# Nanobody substitutions against YhbY

The nanobody covers a patch of helices and adjoining loops on the bacterial ribosome assembly RNA-binding protein YhbY, where nonpolar side chains lie among polar and charged groups.

Target: MAPLAGFQRKYLRGIAHHMRPVVTIGKEGLSPSVLGAVETALDAHELIKVKFADFKEKEQKHEIASRIETGAHCEVVGMIGHVVLFFRQQPDPERRKVQLPGRMD

Starting binder: QVQLVESGGGMVQPGGSLRLSCAASGFTFSKVAMRWVRRAPGKGPEWVSYINIWGDFTLYADSVKGRFTISRDNAKNTLYLQMNSLKPEDTALYYCARQDSDPGELAYWGQGTQVTVSS

Modelled complex:
Amino acid sequence: MAPLAGFQRKYLRGIAHHMRPVVTIGKEGLSPSVLGAVETALDAHELIKVKFADFKEKEQKHEIASRIETGAHCEVVGMIGHVVLFFRQQPDPERRKVQLPGRMD
Amino acid sequence: QVQLVESGGGMVQPGGSLRLSCAASGFTFSKVAMRWVRRAPGKGPEWVSYINIWGDFTLYADSVKGRFTISRDNAKNTLYLQMNSLKPEDTALYYCARQDSDPGELAYWGQGTQVTVSS
């Protein structure tokens, strides 16, 4: 998947405003269970919220989010407080639920 | 008819190596993250390793880091666990599992393959 453009990220953050977190990560951090839940949610919904509970440092959240990007081949599109937005477009066009805006050329 | 068939276990001396295989069928293997789990005598199940759907991201339990390597071949629908520097405490029945499987759903767990590490 090509990297998301700024306007695509802004669009995704906008449509995610009323979404609820589908995965919560506690102080134990990244585990097979957490990654499995993230994978399932990305495949089903493409755009998901993940809540980070009991984290003291912003750097810890960013580090785990970066590992999720690597482990699930997805992209962080926003982080607000203790919630991080991840996006991964469904490769099967017929299963896509999120329509990314295209470039206007 | 999800099937997972483990193989490659056996008896080895401490310091030895084994390579476990897991043949998968009845589902799209390349769309499912996988794990290895083991059950030692008198103990409950313990996760060993995790691999994502692409095979390029892995997690390991602290007790096996640096000694075990999980891998997958999506073209052959097969999951692997290379076990090096085996210790007596690695003695267990080893199972492969889909990451999306409920631990209580026995239909998605195979018979396992026994690994015994002793002098």
């Amino acid at each position: 998947m090509a990297p998301l453009a700024g306007f695509q990220r802004k669009y995704l953050r906008g449509i995610a405003h009323h979404m609820r977190p589908v995965v919560t990560i506690g102080k134990e951090g990244l585990s097979p269970s957490v990654l499995g839940a993230v994978e399932t949610a990305l495949d089903a919904h493409e755009l998901i919220k993940v809540k980070f509970a009991d984290f003291k440092e912003k750097e810890q959240k960013h580090e785990i989010a970066s590992r999720i990007e690597t482990g699930a081949h997805c992209e962080v599109v926003g982080m607000i407080g203790h919630v991080v937005l991840f996006f991964r477009q469904q490769p099967d066009p017929e299963r896509r639920k999120v329509q990314l805006p295209g470039r206007m050329d | 008819q999800v099937q997972l068939v483990e193989s490659g276990g056996g008896m080895v001396q401490p310091g030895g190596s084994l390579r476990l295989s897991c043949a998968a069928s009845g589902f799209t293997f390349s769309k499912v993250a996988m794990r290895w789990v083991r059950r030692a005598p008198g103990k409950g199940p313990e996760w060993v390793s995790y691999i994502n759907i692409w095979g390029d991201f892995t997690l390991y339990a602290d007790s096996v880091k640096g000694r075990f390597t999980i891998s997958r071949d999506n073209a052959k629908n097969t999951l692997y666990l290379q076990m090096n520097s085996l210790k007596p405490e690695d003695t267990a029945l080893y199972y492969c599992a889909r990451q999306d499987s409920d631990p209580g759903e026995l239909a998605y767990w195979g018979q396992g393959t026994q690994v015994t590490v002793s002098s």

All structures and outcomes here are computed predictions, and none comes from an experiment. Numbering runs sequentially along each chain, following no antibody scheme.

The binder's CDR2 loop makes most of the starting contacts, joined by framework W47 and CDR3 Q99, both against target P32. Each variant is built on the running best, initially the starting binder, and compared with it.

## W54Y and L59W

Problem: Should I prioritize W54Y with L59W when choosing binders to make?

Solution: No; predicted binding falls sharply. In CDR2, W54 lies against target A72 and H73, and L59 against target S31, P32 and L35. With a smaller ring system at 54 and a bulkier side chain at 59, no reliable pose emerges. Either substitution could be responsible.

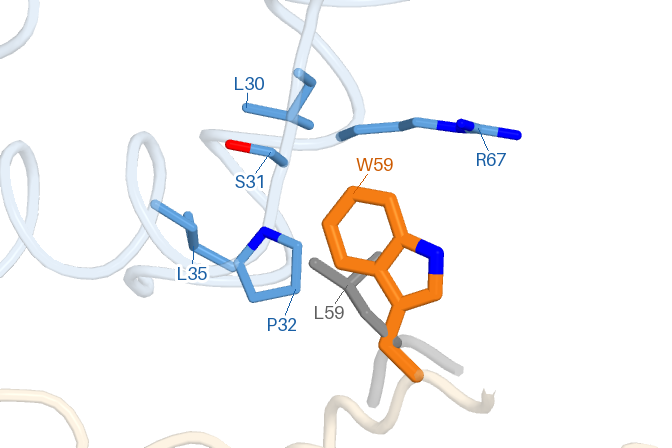
L59W near target S31, P32 and L35, with the old side chain gray, the new orange and target residues blue. Throughout, dashed lines are the polar contacts of just the one model drawn; the discussion ignores those that don't recur across predictions.

## N52D

Problem: If we introduce N52D, should we expect improvement?

Solution: No, expect a steep decline. N52 in CDR2 hydrogen-bonds to the backbone of target G71, whereas the variant cannot be placed confidently. Aspartate has a similar shape but lacks the amide's hydrogen-bond donor, which this contact probably needs.

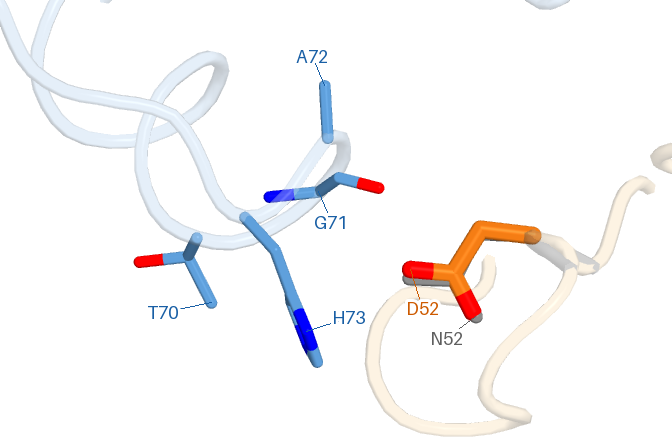
N52D overlaid on the earlier pose, near target G71 and A72.

## L59Y

Problem: Does L59Y hurt or help binding?

Solution: It is predicted to hurt badly. Leucine's fit against target S31, P32 and L35 gives way to an uncertain pose. A large, rigid ring may not fit this spot.

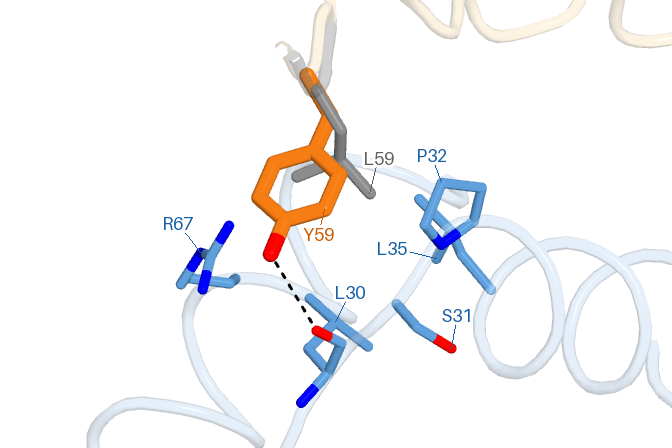
L59Y beside target S31, P32 and L35.

## W54H

Problem: Hypothetically, would W54H make binding worse or better?

Solution: Worse, in the prediction. Tryptophan covers target A72 and H73, while histidine yields no dependable pose. Its smaller, more polar ring probably offers less packing surface.

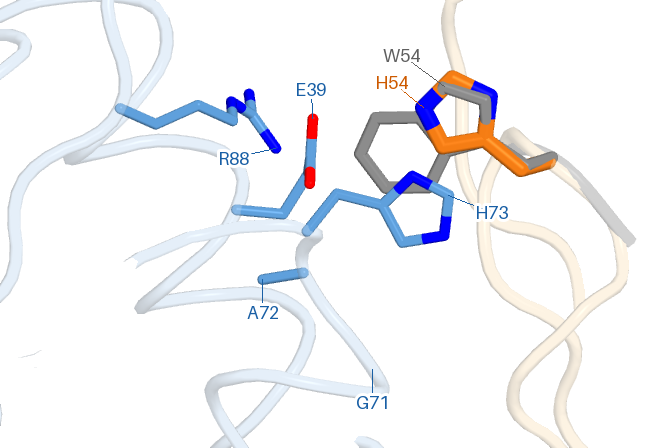
W54H overlaid on the earlier pose, near target A72 and H73.

## I53Q

Problem: Does I53Q deserve priority?

Solution: Yes; predicted binding rises, and this variant becomes the running best. I53 in CDR2 has no lasting target contact, while glutamine grazes target E39. A polar side chain plausibly suits that acidic neighbor better than a hydrocarbon does.

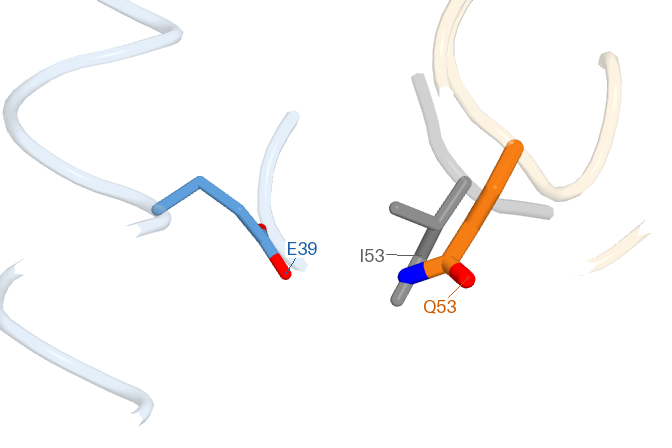
I53Q beside target E39.

## Y50K and L59G

Problem: Should we expect Y50K with L59G to improve the binder?

Solution: No, expect a large decline. In CDR2, Y50 and L59 both rest on target P32 and L35, and the variant has no convincing pose. Lysine brings charge to a nonpolar patch and glycine removes a side chain, so either could undo the packing.

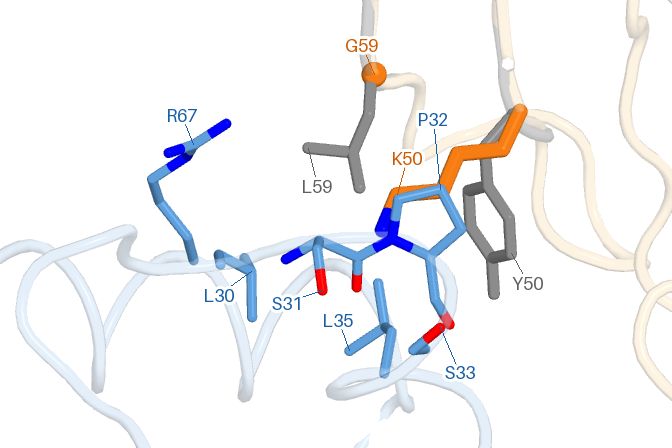
Y50K and L59G overlaid on the earlier pose, near target P32 and L35.

## Y50D and Q99Y

Problem: Say whether Y50D with Q99Y hurts or helps.

Solution: The pair greatly hurts predicted binding. Binder Y50 covers target P32 and L35, while binder Q99 touches that proline and hydrogen-bonds to its backbone. Afterward, the binder's placement is uncertain. Charge at 50 or bulk at 99 may be the cause.

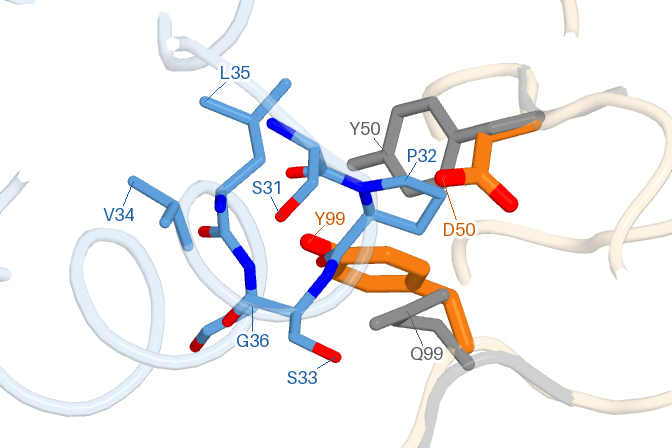
Y50D and Q99Y overlaid on the earlier pose, near target P32, L35 and G36.

## F57I

Problem: Would F57I make this binder worse or better?

Solution: Much worse, as modelled. F57 in CDR2 nestles against target L35, R67, T70 and G71; isoleucine gives no trustworthy pose. Both are hydrophobic, so the ring's reach and flat shape probably matter.

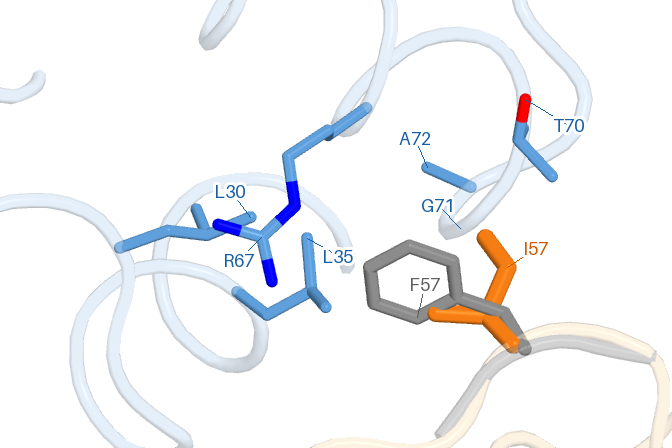
F57I overlaid on the earlier pose, near target L35, R67, T70 and G71.

## V32Y

Problem: Should I prioritize making V32Y?

Solution: No; predicted binding drops steeply. Binder V32 in CDR1 makes no consistent target contact, yet tyrosine leaves the pose unresolved. The contacts do not explain this, though the ring might crowd the binder's own loops.

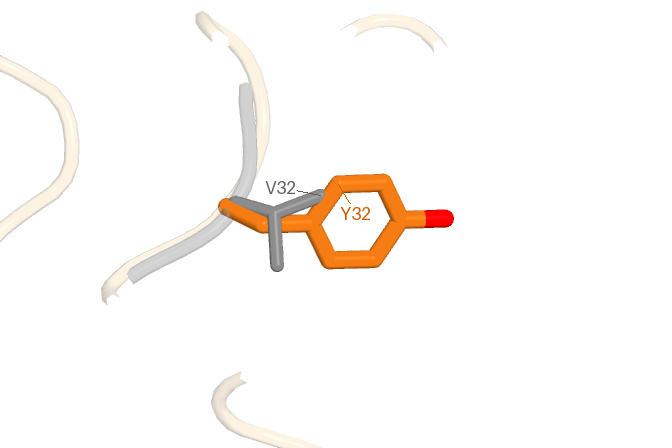
V32Y overlaid on the earlier pose, with no target residue near enough to draw.

## F57A

Problem: If we introduce F57A, is improvement likely?

Solution: No, expect a major decline. A methyl group replaces the ring lying against target L35, R67, T70 and G71, and no reliable pose remains. As with isoleucine, lost aromatic packing is the likely cost.

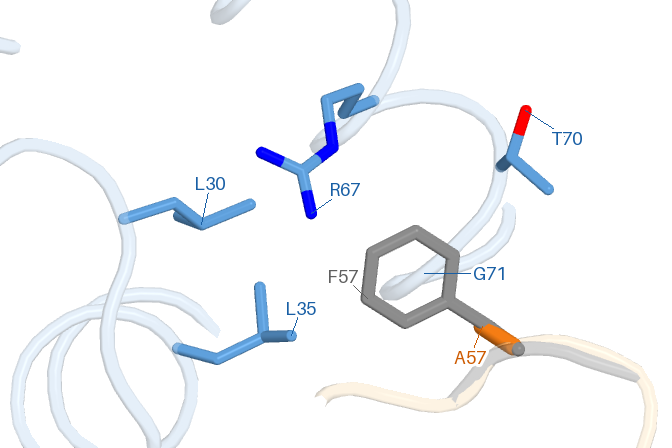
F57A overlaid on the earlier pose, near target L35, R67, T70 and G71.

## W54R

Problem: Does W54R hurt or help?

Solution: It severely hurts computed binding. Tryptophan's contacts with target A72 and H73 give way to an unsettled pose. Like the histidine variant, this suggests a preference for a broad, largely nonpolar ring.

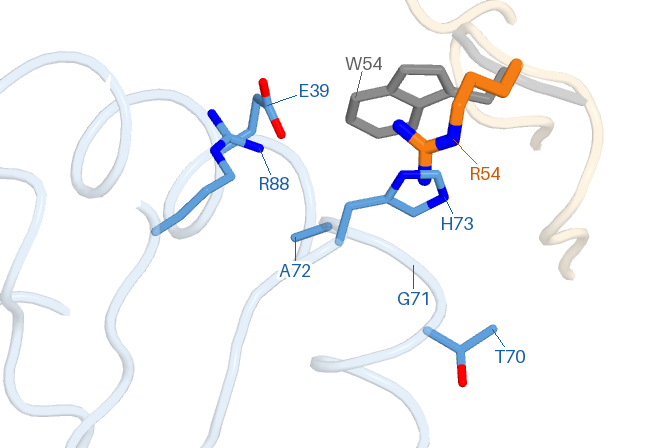
W54R overlaid on the earlier pose, near target A72, H73 and R88.

## Q99R

Problem: Hypothetically, is binding worse or better with Q99R?

Solution: Neither; predicted binding is about the same, and the running best keeps Q99. Glutamine's packing and hydrogen bond with target P32 are exchanged for arginine's light touch on target G36. Those glutamine contacts seem dispensable, at least with a flexible, polar replacement.

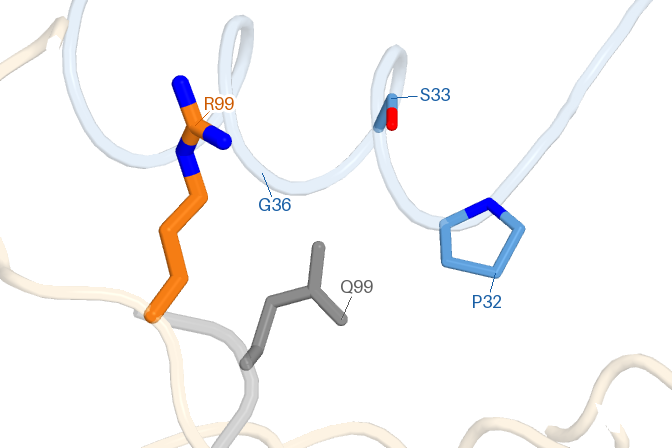
Q99R beside target P32, S33 and G36.

## Q99F

Problem: Should Q99F be a priority?

Solution: No; predicted binding falls a long way. Phenylalanine lies against target G36 in place of glutamine's contacts with target P32, and the pose shifts. Since arginine loses those contacts harmlessly, the rigid, nonpolar ring is the likelier problem.

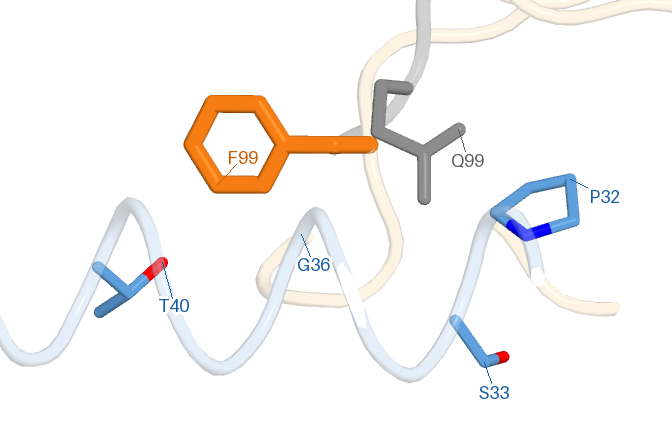
Q99F beside target P32, G36 and T40.

## Y50F and F57Y

Problem: Should we expect improvement from Y50F with F57Y?

Solution: No, expect a sharp decline. Binder F50 still covers target P32 and L35. Binder Y57 keeps target L35, T70 and G71, reaches target L30 and now hydrogen-bonds to target R67. These plausible contacts do not explain the loss, and the effects of removing one hydroxyl and adding another cannot be separated.

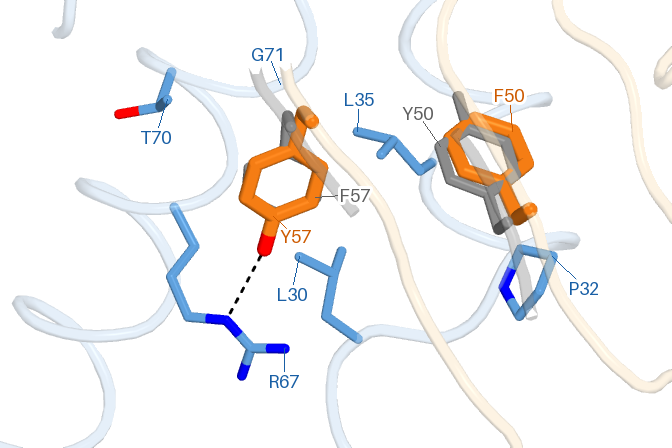
Y50F and F57Y near target L30, P32, L35 and R67.

## D56N

Problem: Say whether D56N hurts or helps binding.

Solution: It is predicted to hurt greatly. D56 in CDR2 touches and hydrogen-bonds to target H73, while the asparagine variant cannot be placed reliably. Size hardly changes, so the charged carboxylate is probably the better partner for histidine.

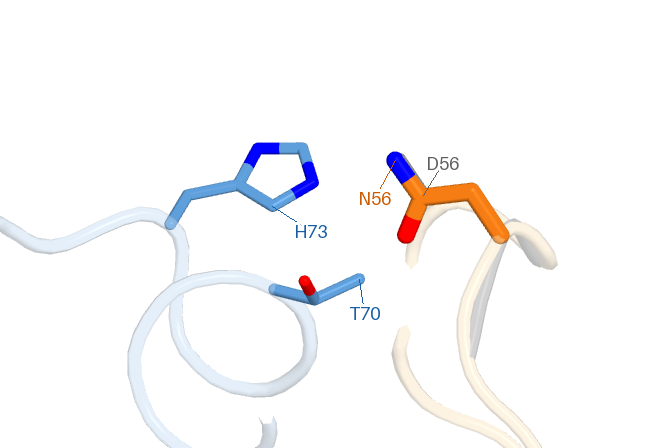
D56N overlaid on the earlier pose, near target T70 and H73.

## Q53K and P103T

Problem: Would Q53K with P103T make binding worse or better?

Solution: Far better, in the prediction, and both are carried forward. Where binder Q53 only brushes target E39, lysine packs against it and forms a salt bridge, despite the nearby positive charge of target R88. In CDR3, P103 has no persistent contact, while threonine just reaches target T40. The salt bridge may help, and replacing proline may let the loop adjust, but neither substitution is tested alone.

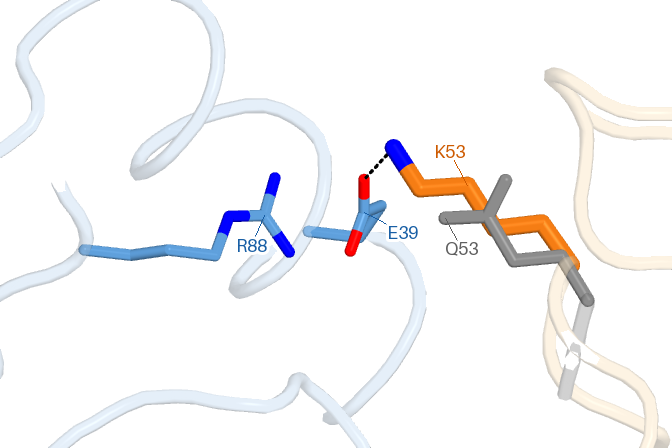
Q53K beside target E39 and R88.

## What this target wants from a binder

The overall best carries I53K and P103T relative to the start. Its predicted binding is far better, and its interface is modelled with confidence.

Final binder: QVQLVESGGGMVQPGGSLRLSCAASGFTFSKVAMRWVRRAPGKGPEWVSYINKWGDFTLYADSVKGRFTISRDNAKNTLYLQMNSLKPEDTALYYCARQDSDTGELAYWGQGTQVTVSS

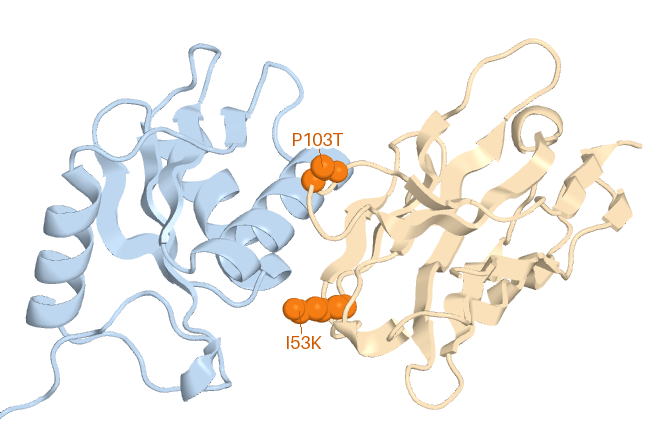
The whole final complex, with the target pale blue, the binder pale orange and side chains that differ from the start as orange spheres.

In this design, binder R35 joins W47 against target P32. Binder Q99 now hydrogen-bonds to target T40 and the backbone of target G36, and the backbone of binder G104 also bonds to target T40.

The predictions favor an interface carried by CDR2: Y50 and L59 over target P32 and L35, a broad tryptophan at 54 and a phenylalanine ring at 57. They also favor specific polar partners, with the amide of binder N52 for the target G71 backbone and the carboxylate of binder D56 for target H73. Facing target E39, binder position 53 does better with a polar side chain, and best with lysine accompanied by T103. Binder position 99 accepts glutamine or arginine.

The predictions argue against shrinking the rings at binder 54 or 57, swapping amide and acid at 52 or 56, and placing bulky aromatics at 32, 59 or 99. Keeping Y50 is prudent, although it is only ever changed alongside another residue.